The target is a tetratricopeptide repeat protein.

Target sequence: MDKSLDTRIGQILAQQLPPQASAKALNELGKQYQEQQDLDAAIACWEQSMACYGKPGFAQAQLMKAYNARRRQCSEAGDGKGLEQYSEKIDALMQQSKDAIRYGF

Starting nanobody, numbered sequentially along the chain: QVQLVESGGGLVQAGGSLRLSCAASRYILNYNPVAWFRRAPGKEREFVAAIGAGDGSTYYADSVKGRFTISRDHAKNTVSLQMNSLRPEDTAVYYCAISISPRVPFSSRRYHYWGQGTRVTVSA

Predicted structure:
Amino acid sequence: MDKSLDTRIGQILAQQLPPQASAKALNELGKQYQEQQDLDAAIACWEQSMACYGKPGFAQAQLMKAYNARRRQCSEAGDGKGLEQYSEKIDALMQQSKDAIRYGF
Amino acid sequence: QVQLVESGGGLVQAGGSLRLSCAASRYILNYNPVAWFRRAPGKEREFVAAIGAGDGSTYYADSVKGRFTISRDHAKNTVSLQMNSLRPEDTAVYYCAISISPRVPFSSRRYHYWGQGTRVTVSA
Repeated sequence: MDKSLDTRIGQILAQQLPPQASAKALNELGKQYQEQQDLDAAIACWEQSMACYGKPGFAQAQLMKAYNARRRQCSEAGDGKGLEQYSEKIDALMQQSKDAIRYGF
Repeated sequence: QVQLVESGGGLVQAGGSLRLSCAASRYILNYNPVAWFRRAPGKEREFVAAIGAGDGSTYYADSVKGRFTISRDHAKNTVSLQMNSLRPEDTAVYYCAISISPRVPFSSRRYHYWGQGTRVTVSA
């Protein structure tokens, strides 16, 4: 029986690994959920990966792709609130990436 | 996916106190920076206070230092803002926000998740 998403993320974080190692483990967990067609769970994993290690890389790239896909889906469905929500997430992710490049995070 | 719900707003006389609360739907996101922003009518969102993910470092805007205290309750998956010695200038809608950054950002543009806001009105 698969454990809940929160339990699996929590188990990785409880190991108190170095930031890069925690991020790598969360990236792999997100890939597993993506392969299962659970994009929401994949996004949650990659968001937590960014919170561990915020430099541009795999998680940032996957989140940009996923947020843009969701924004397009919202636009096609006439979901104005969702369109705005994902546009804000994309902007926030871009600002975080600029800070990492500028300040060497 | 992540939902933020603010509570504790209301009407209070100057000099009074209020305690705002922010609850998140996912307890693991308590490991992320959390901030309070406020917006008075006709103004942009203004940074109020933040608490970091790691050691729980706290940050305050100069206008609220000594009067406001931010705290995190990991067991309840909540962040609170204790607001003392309230002034009419503190009147605003207060928003809770979460960043997916390892470090506390001070710009509202770097926050990924936002609550709906809770209104605080401080009467003279």

All structures and effects on binding described here are a prediction model's presumably reasonable estimates, and none was measured.

## Design 1

Mutating the binder's Ile100 to Thr, Ser101 to Asn and Pro102 to Asn, all in CDR3, sent computed binding sharply down. The original stretch lay against target Glu47, Met50, Ala51, Gly54 and Gln96, whereas the mutant could not be placed reliably. The more polar loop probably gave up useful hydrophobic packing.

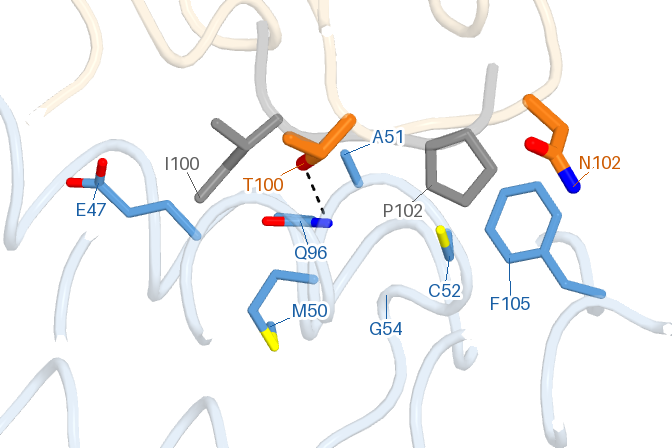
Ile100 to Thr and Pro102 to Asn near target Met50, Ala51 and Gly54, with old side chains gray, new ones orange and target residues blue. Only one of the repeated predictions is pictured each time, with dashes for its possible hydrogen bonds; the text goes by what most predictions agree on, which may be fewer bonds.

## Design 2

Arg26 to Val and Asn32 to Leu in CDR1, with Tyr111 to Asp in CDR3, gave a large predicted loss. Arg26 had formed a salt bridge with target Asp6, and Asn32 a hydrogen bond with target Gln48. Aliphatic side chains can make neither, which may explain why no dependable pose emerged.

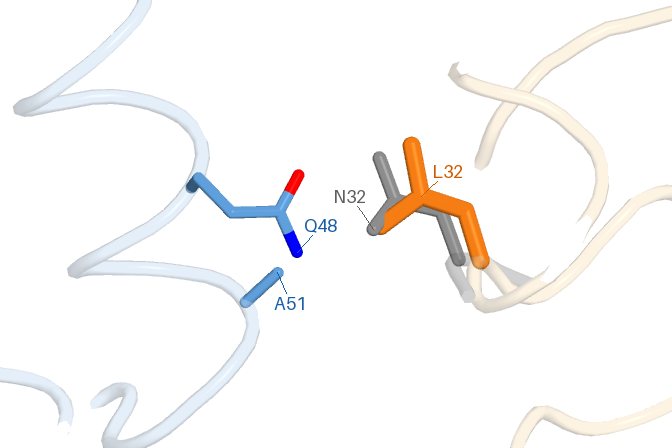
Asn32 to Leu, laid onto the parent's pose, beside target Gln48 and Ala51.

## Design 3

With His112 to Phe in CDR3, computed binding went up. Phenylalanine kept the packing against target Lys89, Ala92 and Leu93, but lost the Tyr67 contact and a hydrogen bond to the Lys89 backbone. Binder Tyr113 gained a hydrogen bond to that lysine. A nonpolar ring seemed to suit this largely hydrophobic patch, and the design became the parent.

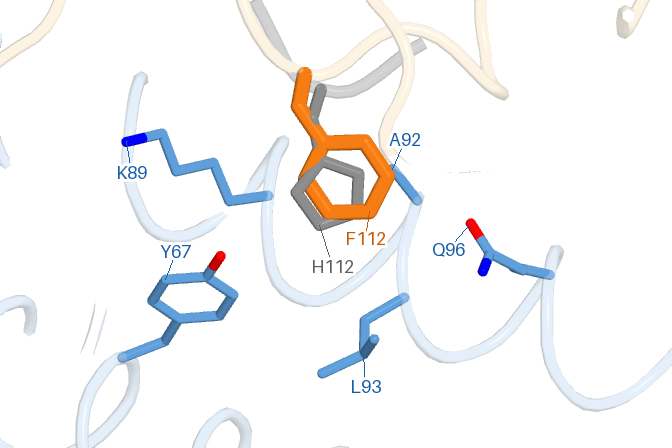
His112 to Phe among target Tyr67, Lys89, Ala92 and Leu93.

## Design 4

Arg110 to Tyr in CDR3 left computed binding about level, so the parent was kept. Both side chains rested on target Gln95, Gln96 and Asp99, and a hydrogen bond to Asp99 replaced the salt bridge. A positive charge was apparently dispensable here.

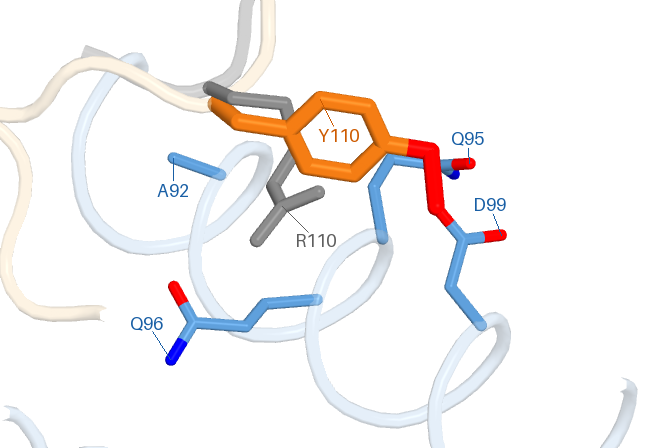
Arg110 to Tyr beside target Gln95, Gln96 and Asp99.

## Design 5

Computed binding fell when Tyr31 in CDR1 was mutated to Asp. Contact with target Leu13 survived, but a backbone hydrogen bond to target Gln48 did not. A short, charged side chain is probably a poor partner for leucine.

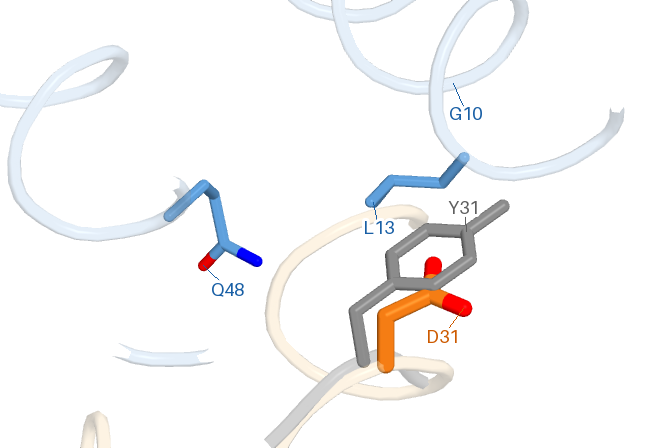
Tyr31 to Asp near target Gly10, Leu13 and Gln48.

## Design 6

Pro102 to Arg in CDR3 made little difference to predicted binding and was not retained. Proline had touched target Ala51, Tyr53, Gly54 and Phe105, while arginine reached only Phe105. The contacts do not explain why this cost so little.

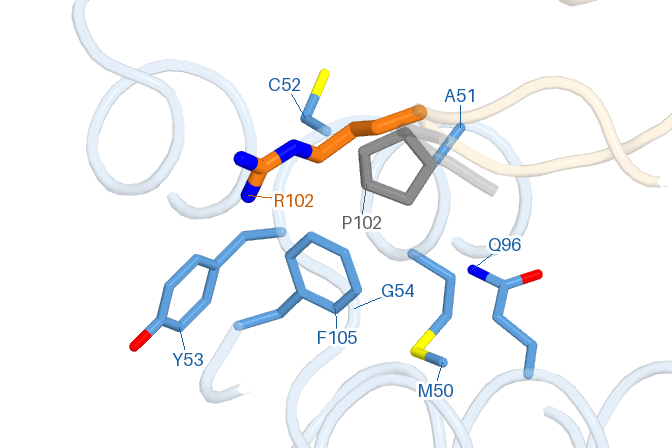
Pro102 to Arg near target Ala51, Tyr53, Gly54 and Phe105.

## Design 7

Changing Arg109 to Tyr in CDR3 produced a predicted loss. The salt bridge to target Asp91 disappeared, and tyrosine merely grazed target Ala92. Unlike at position 110, the ring seemed to offer little in exchange for the charge pair.

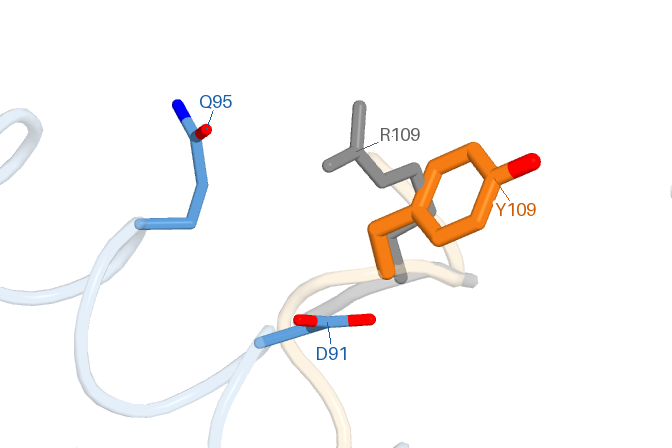
Arg109 to Tyr beside target Asp91 and Gln95.

## Design 8

Arg26 to Trp and Tyr27 to Asn in CDR1 were combined with Arg109 to Lys in CDR3, and computed binding dropped steeply. No convincing complex was predicted. The mutations removed both the charge paired with target Asp6 and the ring lying on target Asp6, Ile9 and Gln48, so no single cause could be assigned.

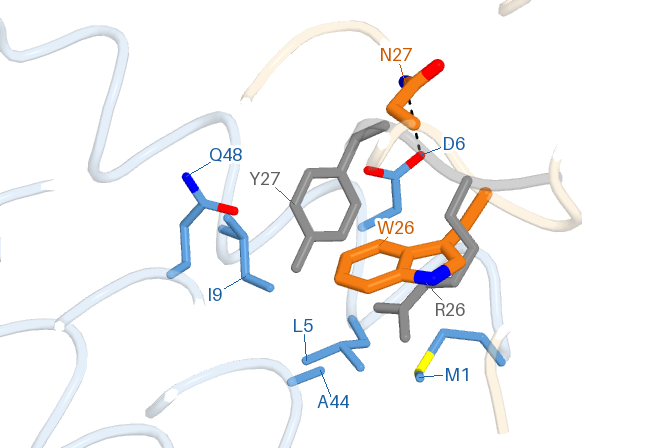
Arg26 to Trp and Tyr27 to Asn near target Asp6, Ile9 and Gln48.

## Design 9

Together, Arg26 to Tyr, Tyr31 to Met and Tyr113 to Asn caused a large predicted loss and left the pose uncertain. In the parent, the CDR1 pair had engaged target Asp6, Leu13 and Gln48, while Tyr113 hydrogen-bonded to target Glu47 and Lys89. Both loops may have lost their hold at once.

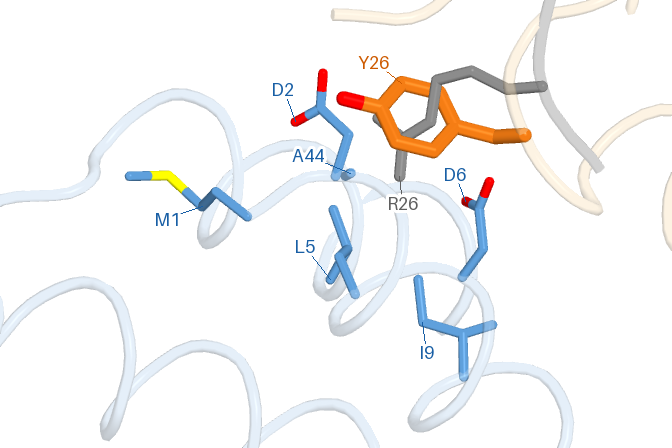
Arg26 to Tyr near target Leu5, Asp6 and Ile9.

## Design 10

The CDR3 mutations Ile100 to Leu, Ser101 to Met and Arg103 to Glu lowered computed binding. Leucine lacked isoleucine's contact with target Met50 and its backbone hydrogen bonds to target Ala51 and Gln96. Methionine did pack against Gln96, but glutamate only brushed target Phe105, where arginine had rested. The loop probably sat less snugly overall.

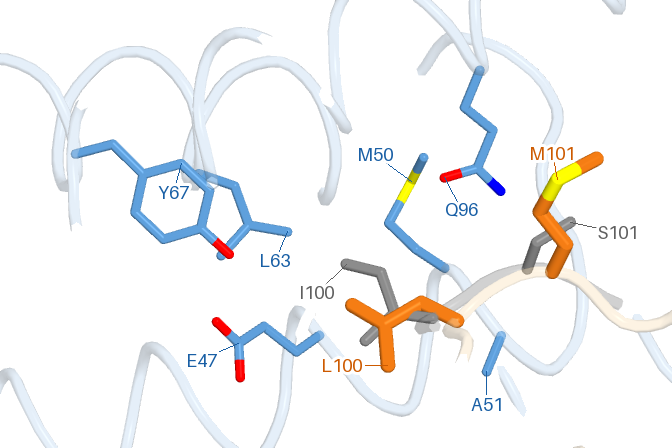
Ile100 to Leu and Ser101 to Met near target Glu47, Met50, Ala51 and Gln96.

## Design 11

After Tyr31 to Ile, computed binding was essentially unchanged, and the parent stayed. Isoleucine lost the backbone hydrogen bond to target Gln48 but packed against both Gln48 and Leu13. Aspartate had lost the same bond and fared worse, suggesting that nonpolar packing mattered more here.

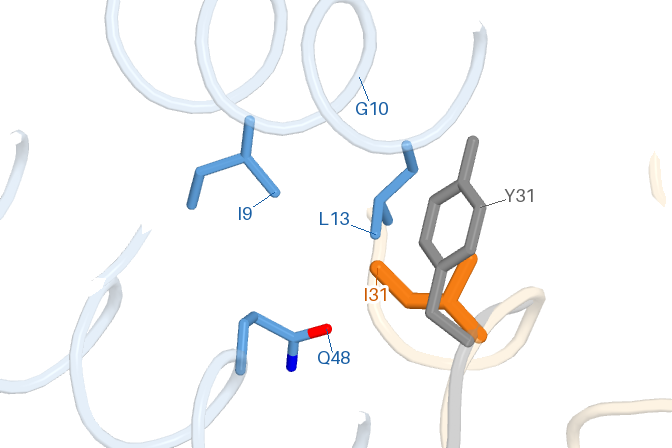
Tyr31 to Ile beside target Leu13 and Gln48.

## Design 12

Tyr113 to Ile in CDR3 brought a large predicted loss, with no trustworthy pose. Tyrosine had both packed against and hydrogen-bonded to target Glu47 and Lys89. Isoleucine is shorter and has no hydroxyl, so it presumably could not serve these charged neighbours.

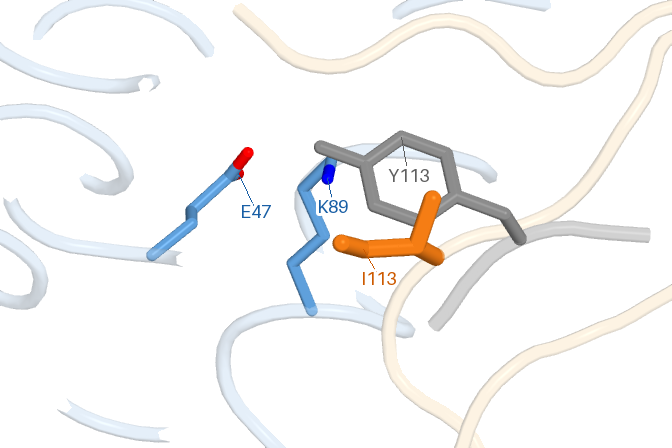
Tyr113 to Ile beside target Glu47 and Lys89.

## Design 13

When Ile100 was mutated to Arg, computed binding plunged and the binder no longer docked convincingly. Isoleucine had fitted against target Glu47 and Met50, with its backbone bonded to that of Ala51. A long, charged side chain probably could not fit there, despite the nearby glutamate.

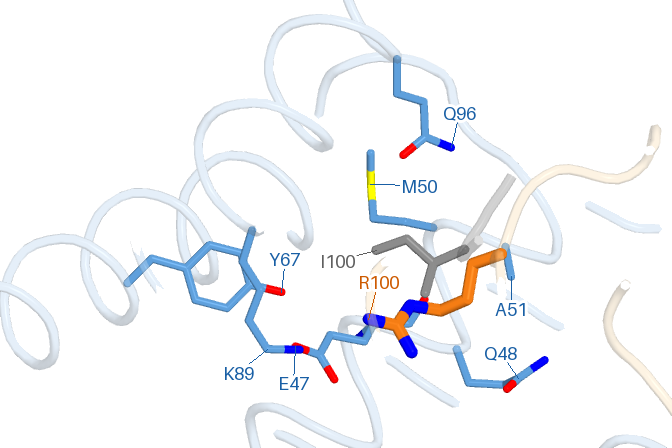
Ile100 to Arg near target Glu47, Met50 and Ala51.

## Design 14

Combining Tyr31 to Leu, Pro102 to Leu and Arg109 to Tyr led to a large predicted loss. The parent residues had met target Leu13, the Ala51 to Gly54 stretch and Asp91, respectively. Arg109 to Tyr had already been unfavourable alone, but without a reliable pose the additional cost remained unexplained.

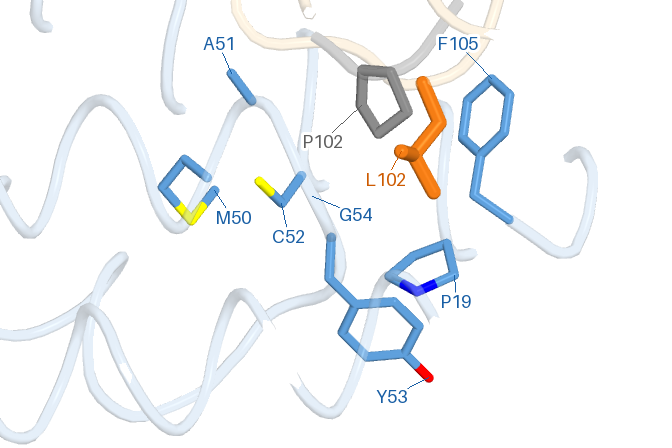
Pro102 to Leu near target Ala51, Tyr53, Gly54 and Phe105.

## Design 15

Ser101 to Trp in CDR3 gave a predicted gain. Serine had hardly reached the target, whereas the indole packed against target Met50, Ala92, Leu93 and Gln96. Filling this space apparently outweighed losses nearby, including the backbone hydrogen bond from binder Ile100 to Gln96. This design, carrying Trp101 and Phe112, became the parent.

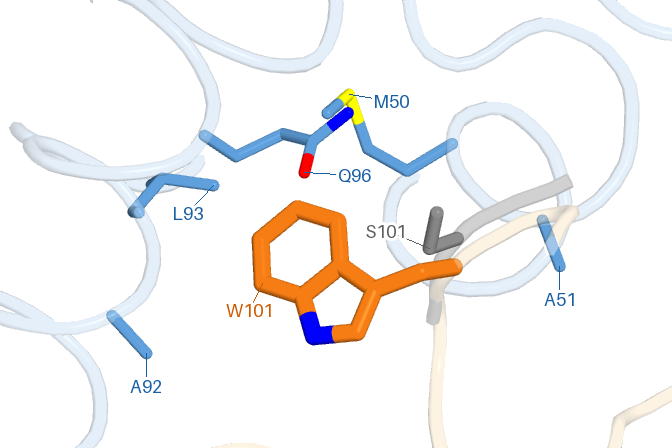
Ser101 to Trp among target Met50, Ala92, Leu93 and Gln96.

## Design 16

Mutating Tyr113 to Asp drove computed binding far down. The hydrogen bond and packing with target Glu47 vanished, the binder shifted, and its Arg110 lost the salt bridge to target Asp99. Aspartate probably lacked the reach of tyrosine and may also have been repelled by Glu47.

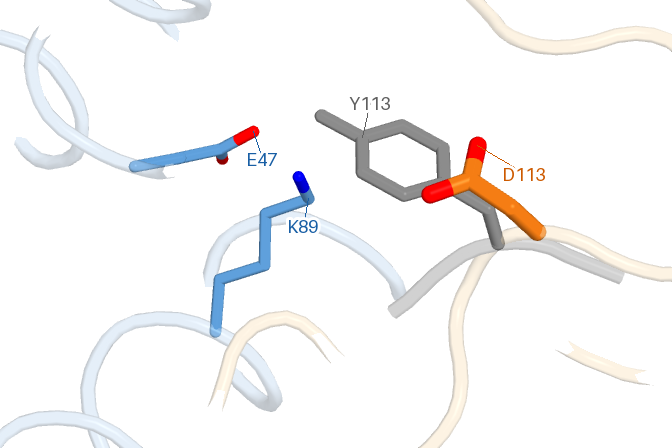
Tyr113 to Asp near target Glu47 and Lys89.

## Design 17

With Arg103 to Asp, Phe106 to Arg and Arg110 to Tyr, all in CDR3, computed binding rose. Asp103 gave up the contact with target Phe105, and Arg106 took it over from a previously unengaged position. Tyr110 exchanged the salt bridge to target Asp99 for a hydrogen bond and extended its packing from target Gln95 to Ala92 and Gln96. Arg110 to Tyr alone had been neutral in an earlier parent, so the gain could be credited only to the set. All three were carried forward.

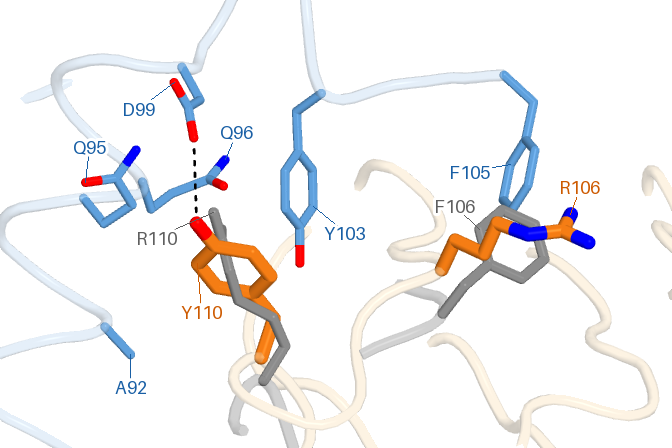
Arg110 to Tyr and Phe106 to Arg near target Gln95, Gln96, Asp99 and Phe105.

## Design 18

Phe112 to Trp resulted in a large predicted loss. Tryptophan still lay against target Lys89 and Ala92, but hydrogen-bonded to Tyr67 instead of packing against it, and binder Tyr110 lost contact with target Gln96. The larger ring may have crowded the site, although these modest changes hardly explain so large an effect.

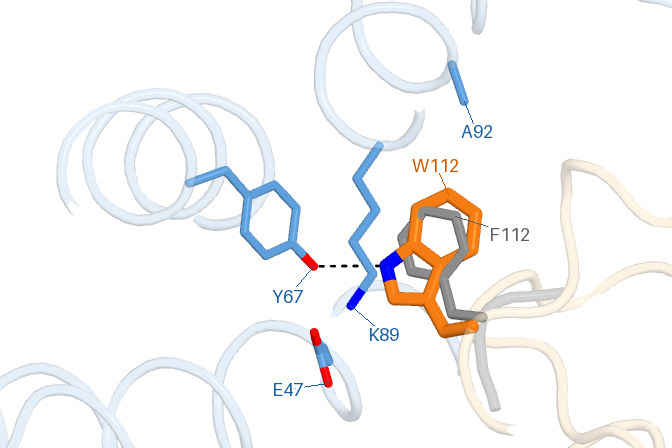
Phe112 to Trp among target Tyr67, Lys89 and Ala92.

## What the predictions favour

Design 17 was the best overall, with computed binding far above that of the start. It carried Ser101 to Trp, Arg103 to Asp, Phe106 to Arg, Arg110 to Tyr and His112 to Phe.

Final sequence: QVQLVESGGGLVQAGGSLRLSCAASRYILNYNPVAWFRRAPGKEREFVAAIGAGDGSTYYADSVKGRFTISRDHAKNTVSLQMNSLRPEDTAVYYCAISIWPDVPRSSRYYFYWGQGTRVTVSA

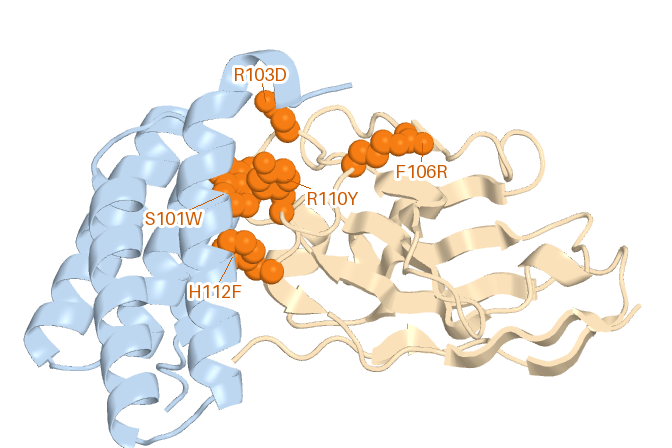
The final complex, with the target pale blue, the binder pale orange and side chains that differ from the start as orange spheres.

The predictions favour an interface carried mainly by CDR3, with aromatic side chains sized to their sites. Binder Trp101 lies against target Met50, Ala92, Leu93 and Gln96, binder Phe112 against target Tyr67, Lys89 and Ala92, and binder Tyr113 hydrogen-bonds to target Glu47. Binder Ile100 adds packing and a backbone pairing with target Ala51, while position 110 accepts either arginine or tyrosine as a partner for target Asp99. In CDR1, Tyr27, Asn32 and a tyrosine or isoleucine at position 31 cover the target surface around Ile9, Leu13 and Gln48.

The predictions argue against arginine at binder position 100, aspartate at 31, tyrosine in place of Arg109, tryptophan at 112 and shorter substitutes for Tyr113. Arg26 is also safer retained, although it was changed only alongside other residues.